# A nanobody against a DUF3168 domain-containing protein

The starting design was a nanobody that met its target, a DUF3168 domain-containing protein, with all three CDR loops. Every structure and outcome described here was computed, and none was measured experimentally.

Target sequence: MGRTRFRRKDILKKLTEIFGDVSRNVFVTDRPAANEDTMKDFVVVSLPIGIYDRHAYQDTYCRIEVFVRNRKNGIEATDALETMQQAVIDKFPLSNELFSATTPRLLPGGDDGLGFHCLIIQAKMIIK

Starting binder: EVQLVESGGGLVKPGGSLRLSCAASGFTLSKYYTAWFRQAPGKEREFVSAIVSETFTAYVDSVKGRFTISRDNAKNSLYLQMNSLRAEDTAVYYCAALDTVDFEADNVKYWGQGTLVTVSS

This is the structural model for those sequences.
Amino acid sequence: MGRTRFRRKDILKKLTEIFGDVSRNVFVTDRPAANEDTMKDFVVVSLPIGIYDRHAYQDTYCRIEVFVRNRKNGIEATDALETMQQAVIDKFPLSNELFSATTPRLLPGGDDGLGFHCLIIQAKMIIK
Amino acid sequence: EVQLVESGGGLVKPGGSLRLSCAASGFTLSKYYTAWFRQAPGKEREFVSAIVSETFTAYVDSVKGRFTISRDNAKNSLYLQMNSLRAEDTAVYYCAALDTVDFEADNVKYWGQGTLVTVSS
Repeated sequence: MGRTRFRRKDILKKLTEIFGDVSRNVFVTDRPAANEDTMKDFVVVSLPIGIYDRHAYQDTYCRIEVFVRNRKNGIEATDALETMQQAVIDKFPLSNELFSATTPRLLPGGDDGLGFHCLIIQAKMIIK
Repeated sequence: EVQLVESGGGLVKPGGSLRLSCAASGFTLSKYYTAWFRQAPGKEREFVSAIVSETFTAYVDSVKGRFTISRDNAKNSLYLQMNSLRAEDTAVYYCAALDTVDFEADNVKYWGQGTLVTVSS
């Protein structure tokens, strides 16, 4: 059996590249600090749990969090959120030299308290 | 220095076709969500179509199946192919760039000058 190798940084970089088509503001792991440039729609990509070595393969979950700017009275821009949700879902199934990712699920998001509403798409990832 | 310039408007008979073009300068169009809006006489500007991603485009229901939005990143240009035109499509058409997928006129960051499309019935 070869040495165990975890490619977390490479996987996150690839996710950023893939979802850069959906949003020009893609962040890794954490949402950006609230400042002048945070009033644009954005996406956060992350691996919310650890990477598990199962011997024949590695697996984890990837998370794609979509943030859409609130309407002027703090209300969710529902149609805009669904547009971003569908644009993210349309990228699946993912398959490349690093991983495949399938079975996207919609998880609860909500008001982030910083001027955005969020939806979360989470999918199973098999790492090659 | 940021500029969006529409062209291709004109007078056309019902059932006809037109292709609108929008050339961007002073910024890279592909770094924004890009959309067409239109304004009929006496009405507010309304959303027509947008490119969300390479694989996802949006249309107002009244133009689905008749209008096709596209973008040429090498030419920094946005297009709207309009087929099966109707009298109710008569409007000034505007190119728009946005930082959000909430395609409301109040959210547009950069507007073009507009190009007039007249469909005479």

In CDR1, binder S30 and Y33 formed hydrogen bonds with target R24 and V22, respectively. CDR2 lay against target D21 and V22 and the helix bearing T83, Q86 and A87. CDR3 paired its backbone with target D41, rested against target A80 and M84, and made polar contacts with target R69 and R71.

## Trial 1: A58K

The CDR2 replacement A58K was predicted to improve binding. Alanine had made no consistent contact, whereas lysine hydrogen-bonded to target T83. Its longer reach probably helped, although contacts elsewhere also shifted. K58 was carried forward.

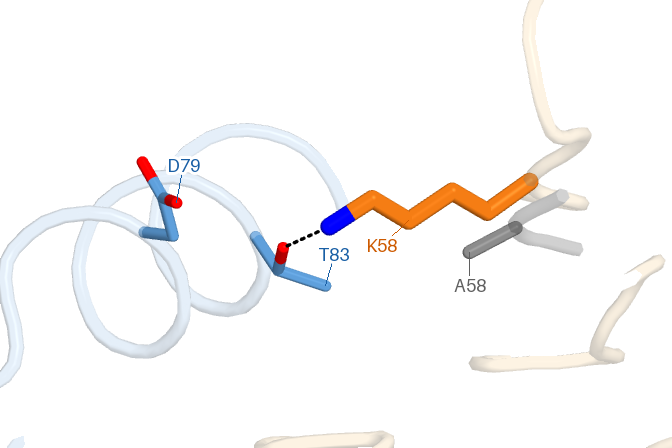
A58K beside target D79 and T83, with the old side chain gray, the new one orange and target residues blue. In every panel, a dashed line is a polar contact in that particular model; the text follows the consensus of the predictions, so the two can differ.

## Trial 2: Y33W and F56Y

With Y33W in CDR1 and F56Y in CDR2, the design ranked higher. Tryptophan kept the hydrogen bond to the target V22 backbone and traded one to target D41 for packing against S23, D41 and M84. Binder Y56 covered the same helical patch as phenylalanine. Both replacements were kept, though this trial could not divide the credit.

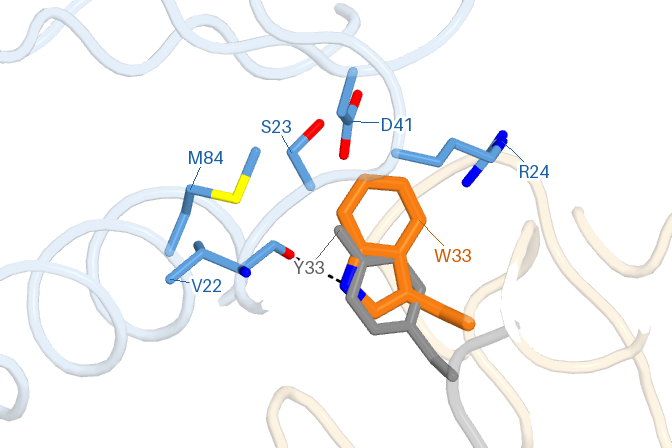
Y33W among target V22, S23, R24, D41 and M84.

## Trial 3: D99N and T100Y

The CDR3 pair D99N and T100Y ranked far below the best design so far. Binder D99 had paired with the target D41 backbone, while binder T100 hydrogen-bonded to D41 and touched target R69. The variant could not be placed reliably, so its contacts were unknown, and neither replacement could be blamed alone.

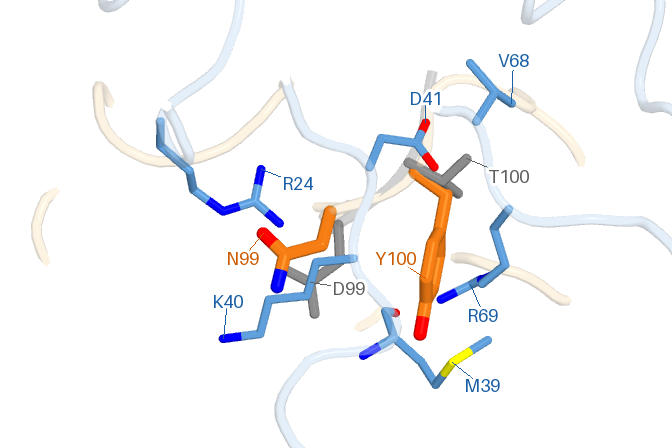
D99N and T100Y, overlaid on the earlier design's pose, near target K40, D41 and R69.

## Trial 4: V101H

V101H, in CDR3, made the modelled interaction much weaker. Valine had rested on target A80 and M84 while its backbone bonded to target D41. No dependable binding arrangement emerged for histidine, whose larger, more polar ring probably suited this small hydrophobic site poorly.

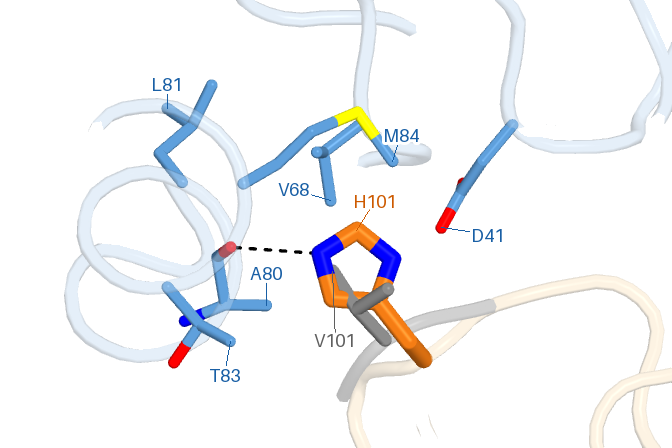
V101H with target D41, V68, A80 and M84.

## Trial 5: E54S

The modelled interaction grew stronger with E54S in CDR2. Glutamate had held its negative charge close to target D21. Serine preserved the backbone hydrogen bond to that aspartate and added one from its hydroxyl, plausibly turning repulsion into attraction. S54 was retained.

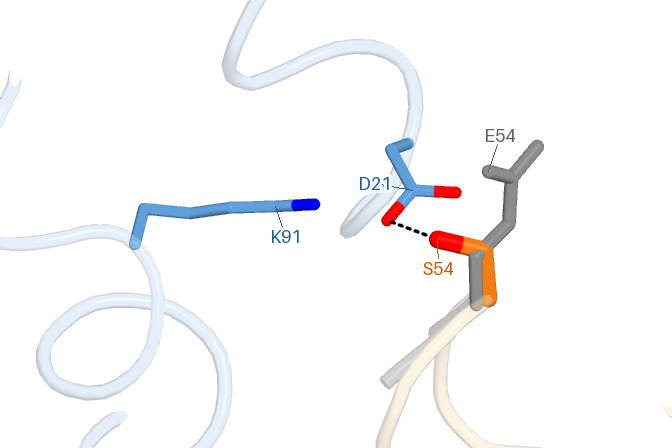
E54S with target D21 and K91.

## Trial 6: W33Y

Returning to tyrosine with W33Y was predicted to impair binding. The hydrogen bond to target V22 survived, but packing against target S23, R24, D41 and M84 disappeared. Because binder Y56 remained, this comparison isolated a benefit of tryptophan, probably its broader ring. W33 stayed.

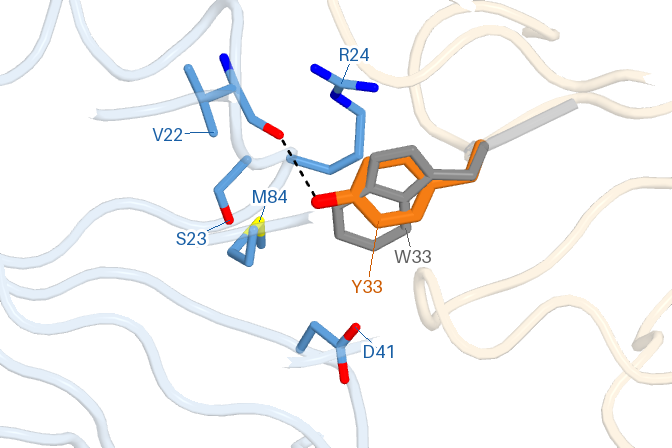
W33Y beside target V22, S23, R24, D41 and M84.

## Trial 7: D99P

The CDR3 variant D99P ranked lower. Proline still touched target K40 and kept the backbone pairing with target D41, but neighbouring binder T100 lost contact with target R69. The rigid ring may have shifted the loop.

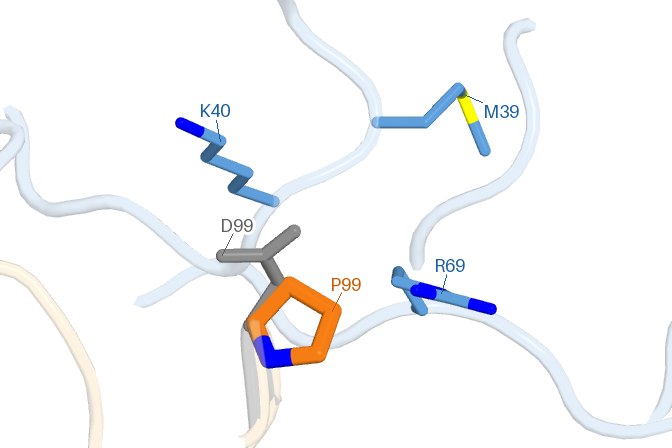
D99P near target M39, K40 and R69.

## Trial 8: N107D

N107D, also in CDR3, was predicted to impair binding severely. A hydrogen bond to target R69 became a salt bridge, and binder V101 gained contact with target T83. These apparently favorable changes did not explain the result.

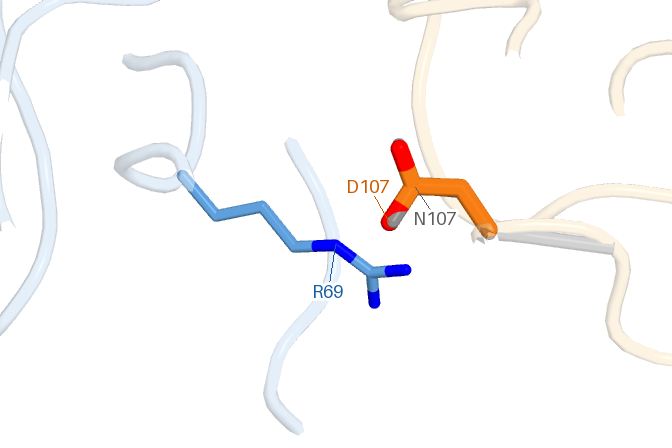
N107D beside target R69.

## Trial 9: K58A

Restoring alanine with K58A weakened the modelled interaction. The hydrogen bond to target T83 vanished, mirroring the first trial and again suggesting that reaching this helix mattered. Lysine was kept.

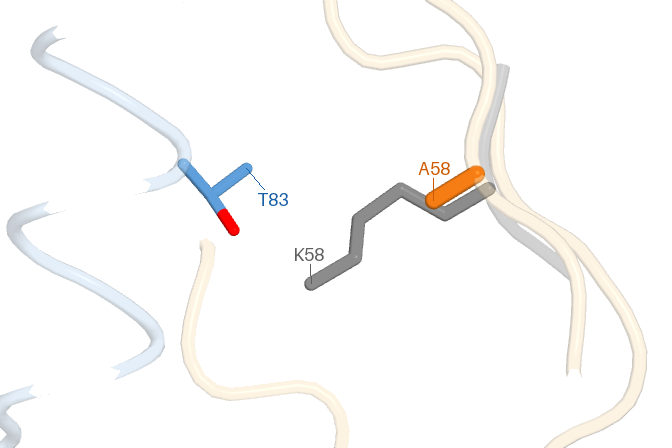
K58A next to target T83.

## Trial 10: S53N and V101R

Combining S53N in CDR2 with V101R in CDR3 sent the design far down the ranking. Serine had touched target D21, and valine target A80 and M84, but the variant's position on the target was uncertain. A long, charged arginine at the hydrophobic site was a plausible cause, given V101H, though S53N could have contributed.

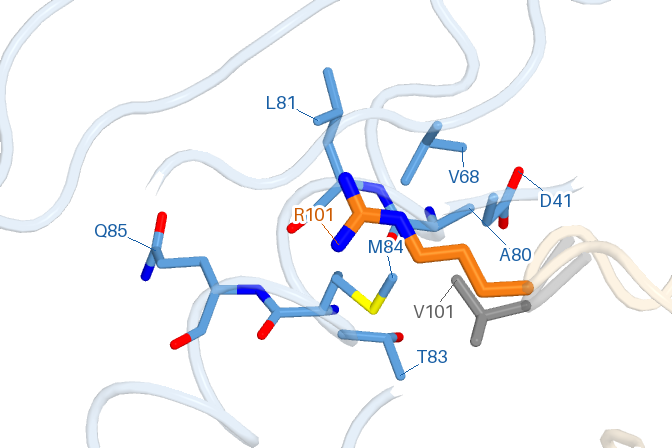
V101R, overlaid on the earlier design's pose, among target D41, V68, A80 and M84.

## Trial 11: N107Y

With N107Y, the modelled interaction became much weaker. The hydrogen bond to target R69 was lost, and tyrosine only grazed target R71. Binder W33 also lost its contacts with target V22, S23 and M84, suggesting that the bulky ring disturbed how the whole nanobody sat.

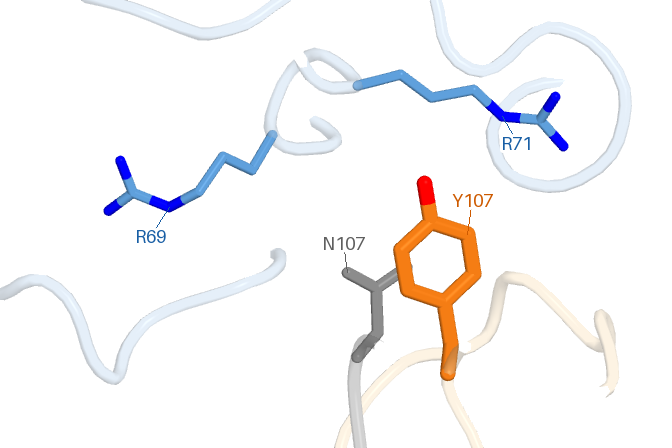
N107Y with target R69 and R71.

## Trial 12: W33S

W33S ranked far lower than the best design so far. Serine merely brushed target R24, giving up tryptophan's packing and its hydrogen bond to target V22. Binder D99 and T100 also lost their bonds to target D41, so the large CDR1 ring may have helped hold CDR3 in place.

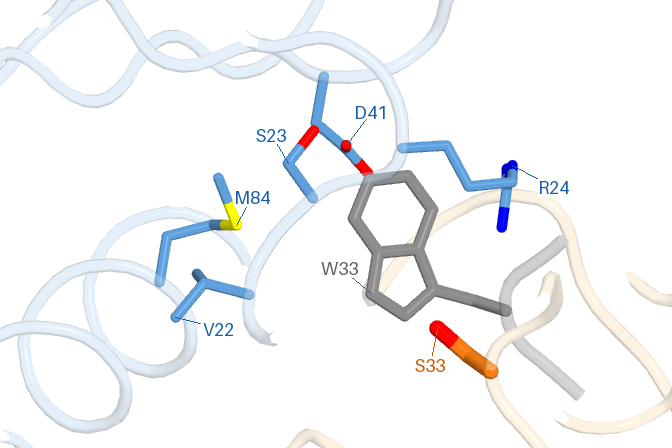
W33S among target V22, S23, R24, D41 and M84.

## Trial 13: K31D

The CDR1 charge reversal K31D was predicted to improve binding. Lysine had hardly met target R24, which shared its positive charge. Aspartate formed a salt bridge with it, the likely source of the gain. D31 joined the best design so far.

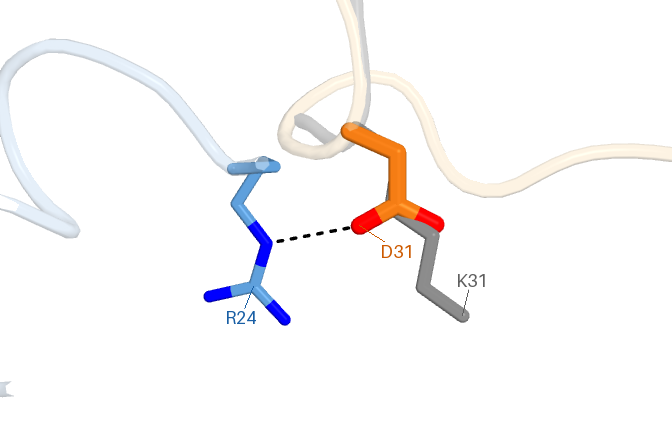
K31D beside target R24.

## Trial 14: K58V and D102Y

Together, K58V in CDR2 and D102Y in CDR3 weakened the modelled interaction. Valine lost lysine's hold on target T83. Tyrosine packed more widely and hydrogen-bonded to target R71, but the salt bridges from binder D102 and E104 to that arginine were gone. Either replacement could have been responsible.

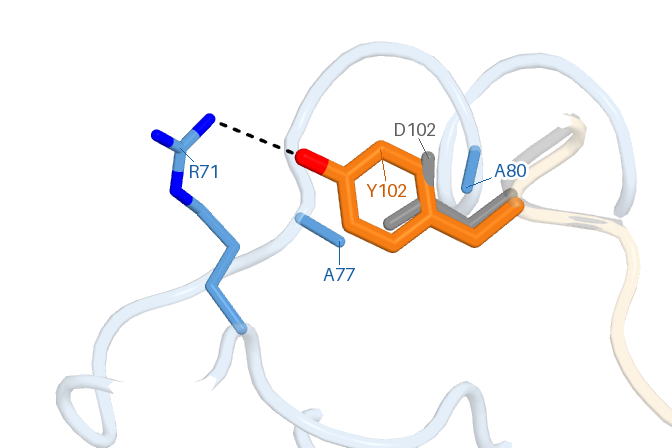
D102Y with target R71, A77 and A80.

## Trial 15: D31N

D31N left the ranking essentially unchanged. Asparagine exchanged the salt bridge with target R24 for a hydrogen bond and packing, suggesting that a neutral polar partner could serve about as well. D31 stayed.

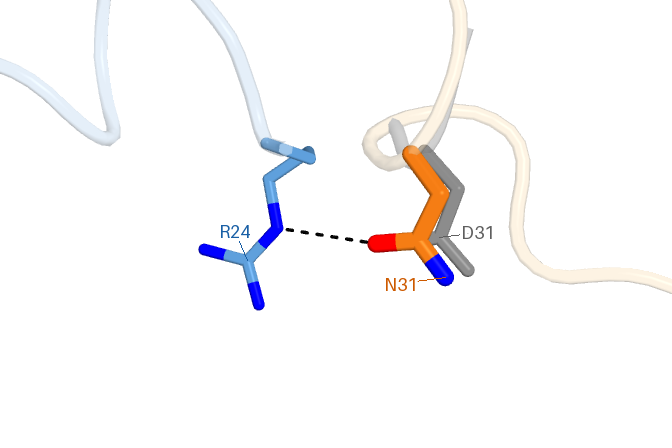
D31N next to target R24.

## Trial 16: D102V

D102V was predicted to impair binding. Valine still lay against target A80 but could not form a salt bridge with target R71. That loss apparently outweighed contacts gained elsewhere with target V68 and R69.

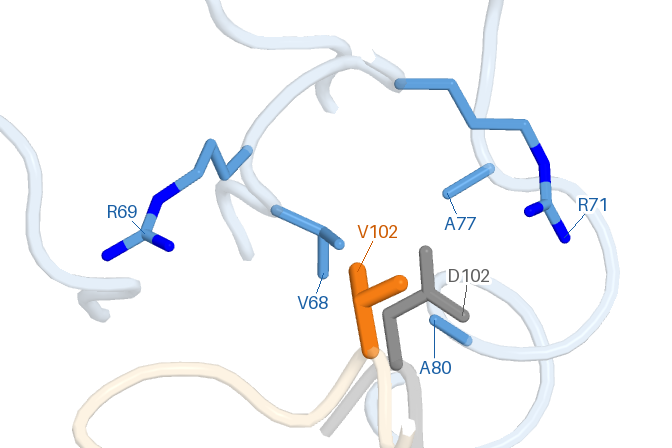
D102V near target V68, R69, R71 and A80.

## Trial 17: S30E and D102N

After S30E in CDR1 and D102N in CDR3, the modelled interaction was about as strong as before. Glutamate turned a glancing contact with target R24 into a salt bridge, while binder positions 102 and 104 lost theirs with target R71. A gain may have offset a loss, or both effects may have been small. Neither replacement was kept.

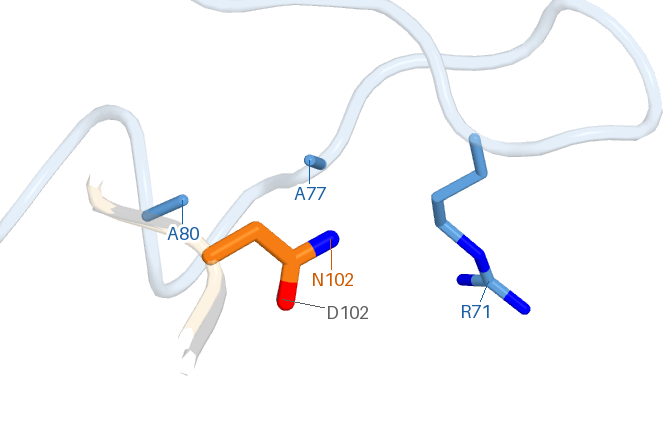
D102N with target R71, A77 and A80.

## The resulting design

The best design overall came from trial 13. It carried K31D, Y33W, E54S, F56Y and A58K, ranked far above the start, and had a confidently predicted interface.

Final binder: EVQLVESGGGLVKPGGSLRLSCAASGFTLSDYWTAWFRQAPGKEREFVSAIVSSTYTKYVDSVKGRFTISRDNAKNSLYLQMNSLRAEDTAVYYCAALDTVDFEADNVKYWGQGTLVTVSS

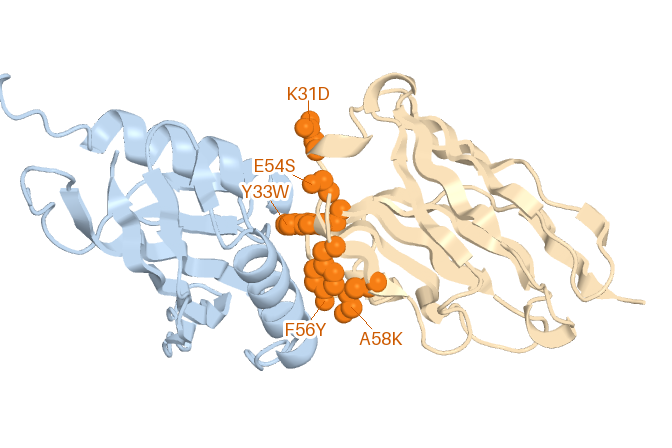
The whole final complex, with the target pale blue, the binder pale orange and side chains that differ from the start as orange spheres.

## What this target wants from a binder

In CDR1, the predictions favored tryptophan at binder position 33, bonding to target V22 and packing against S23, D41 and M84. At position 31, either aspartate or asparagine suited target R24. In CDR2, they favored serine at 54 beside target D21 and lysine at 58 reaching target T83. An aromatic ring at 56 covered the target helix, though tyrosine was never compared with phenylalanine on its own.

In CDR3, they favored the starting residues: D99 and T100 along target D41, a compact hydrophobic V101 against target A80 and M84, and acidic D102 and E104 facing target R71. Asparagine at 107 far outranked both alternatives, even though its bond to target R69 did not appear in every model.

The predictions argued against a smaller side chain at binder position 33, glutamate at 54, alanine at 58, proline at 99, large polar or charged residues at 101, valine at 102, and aspartate or tyrosine at 107.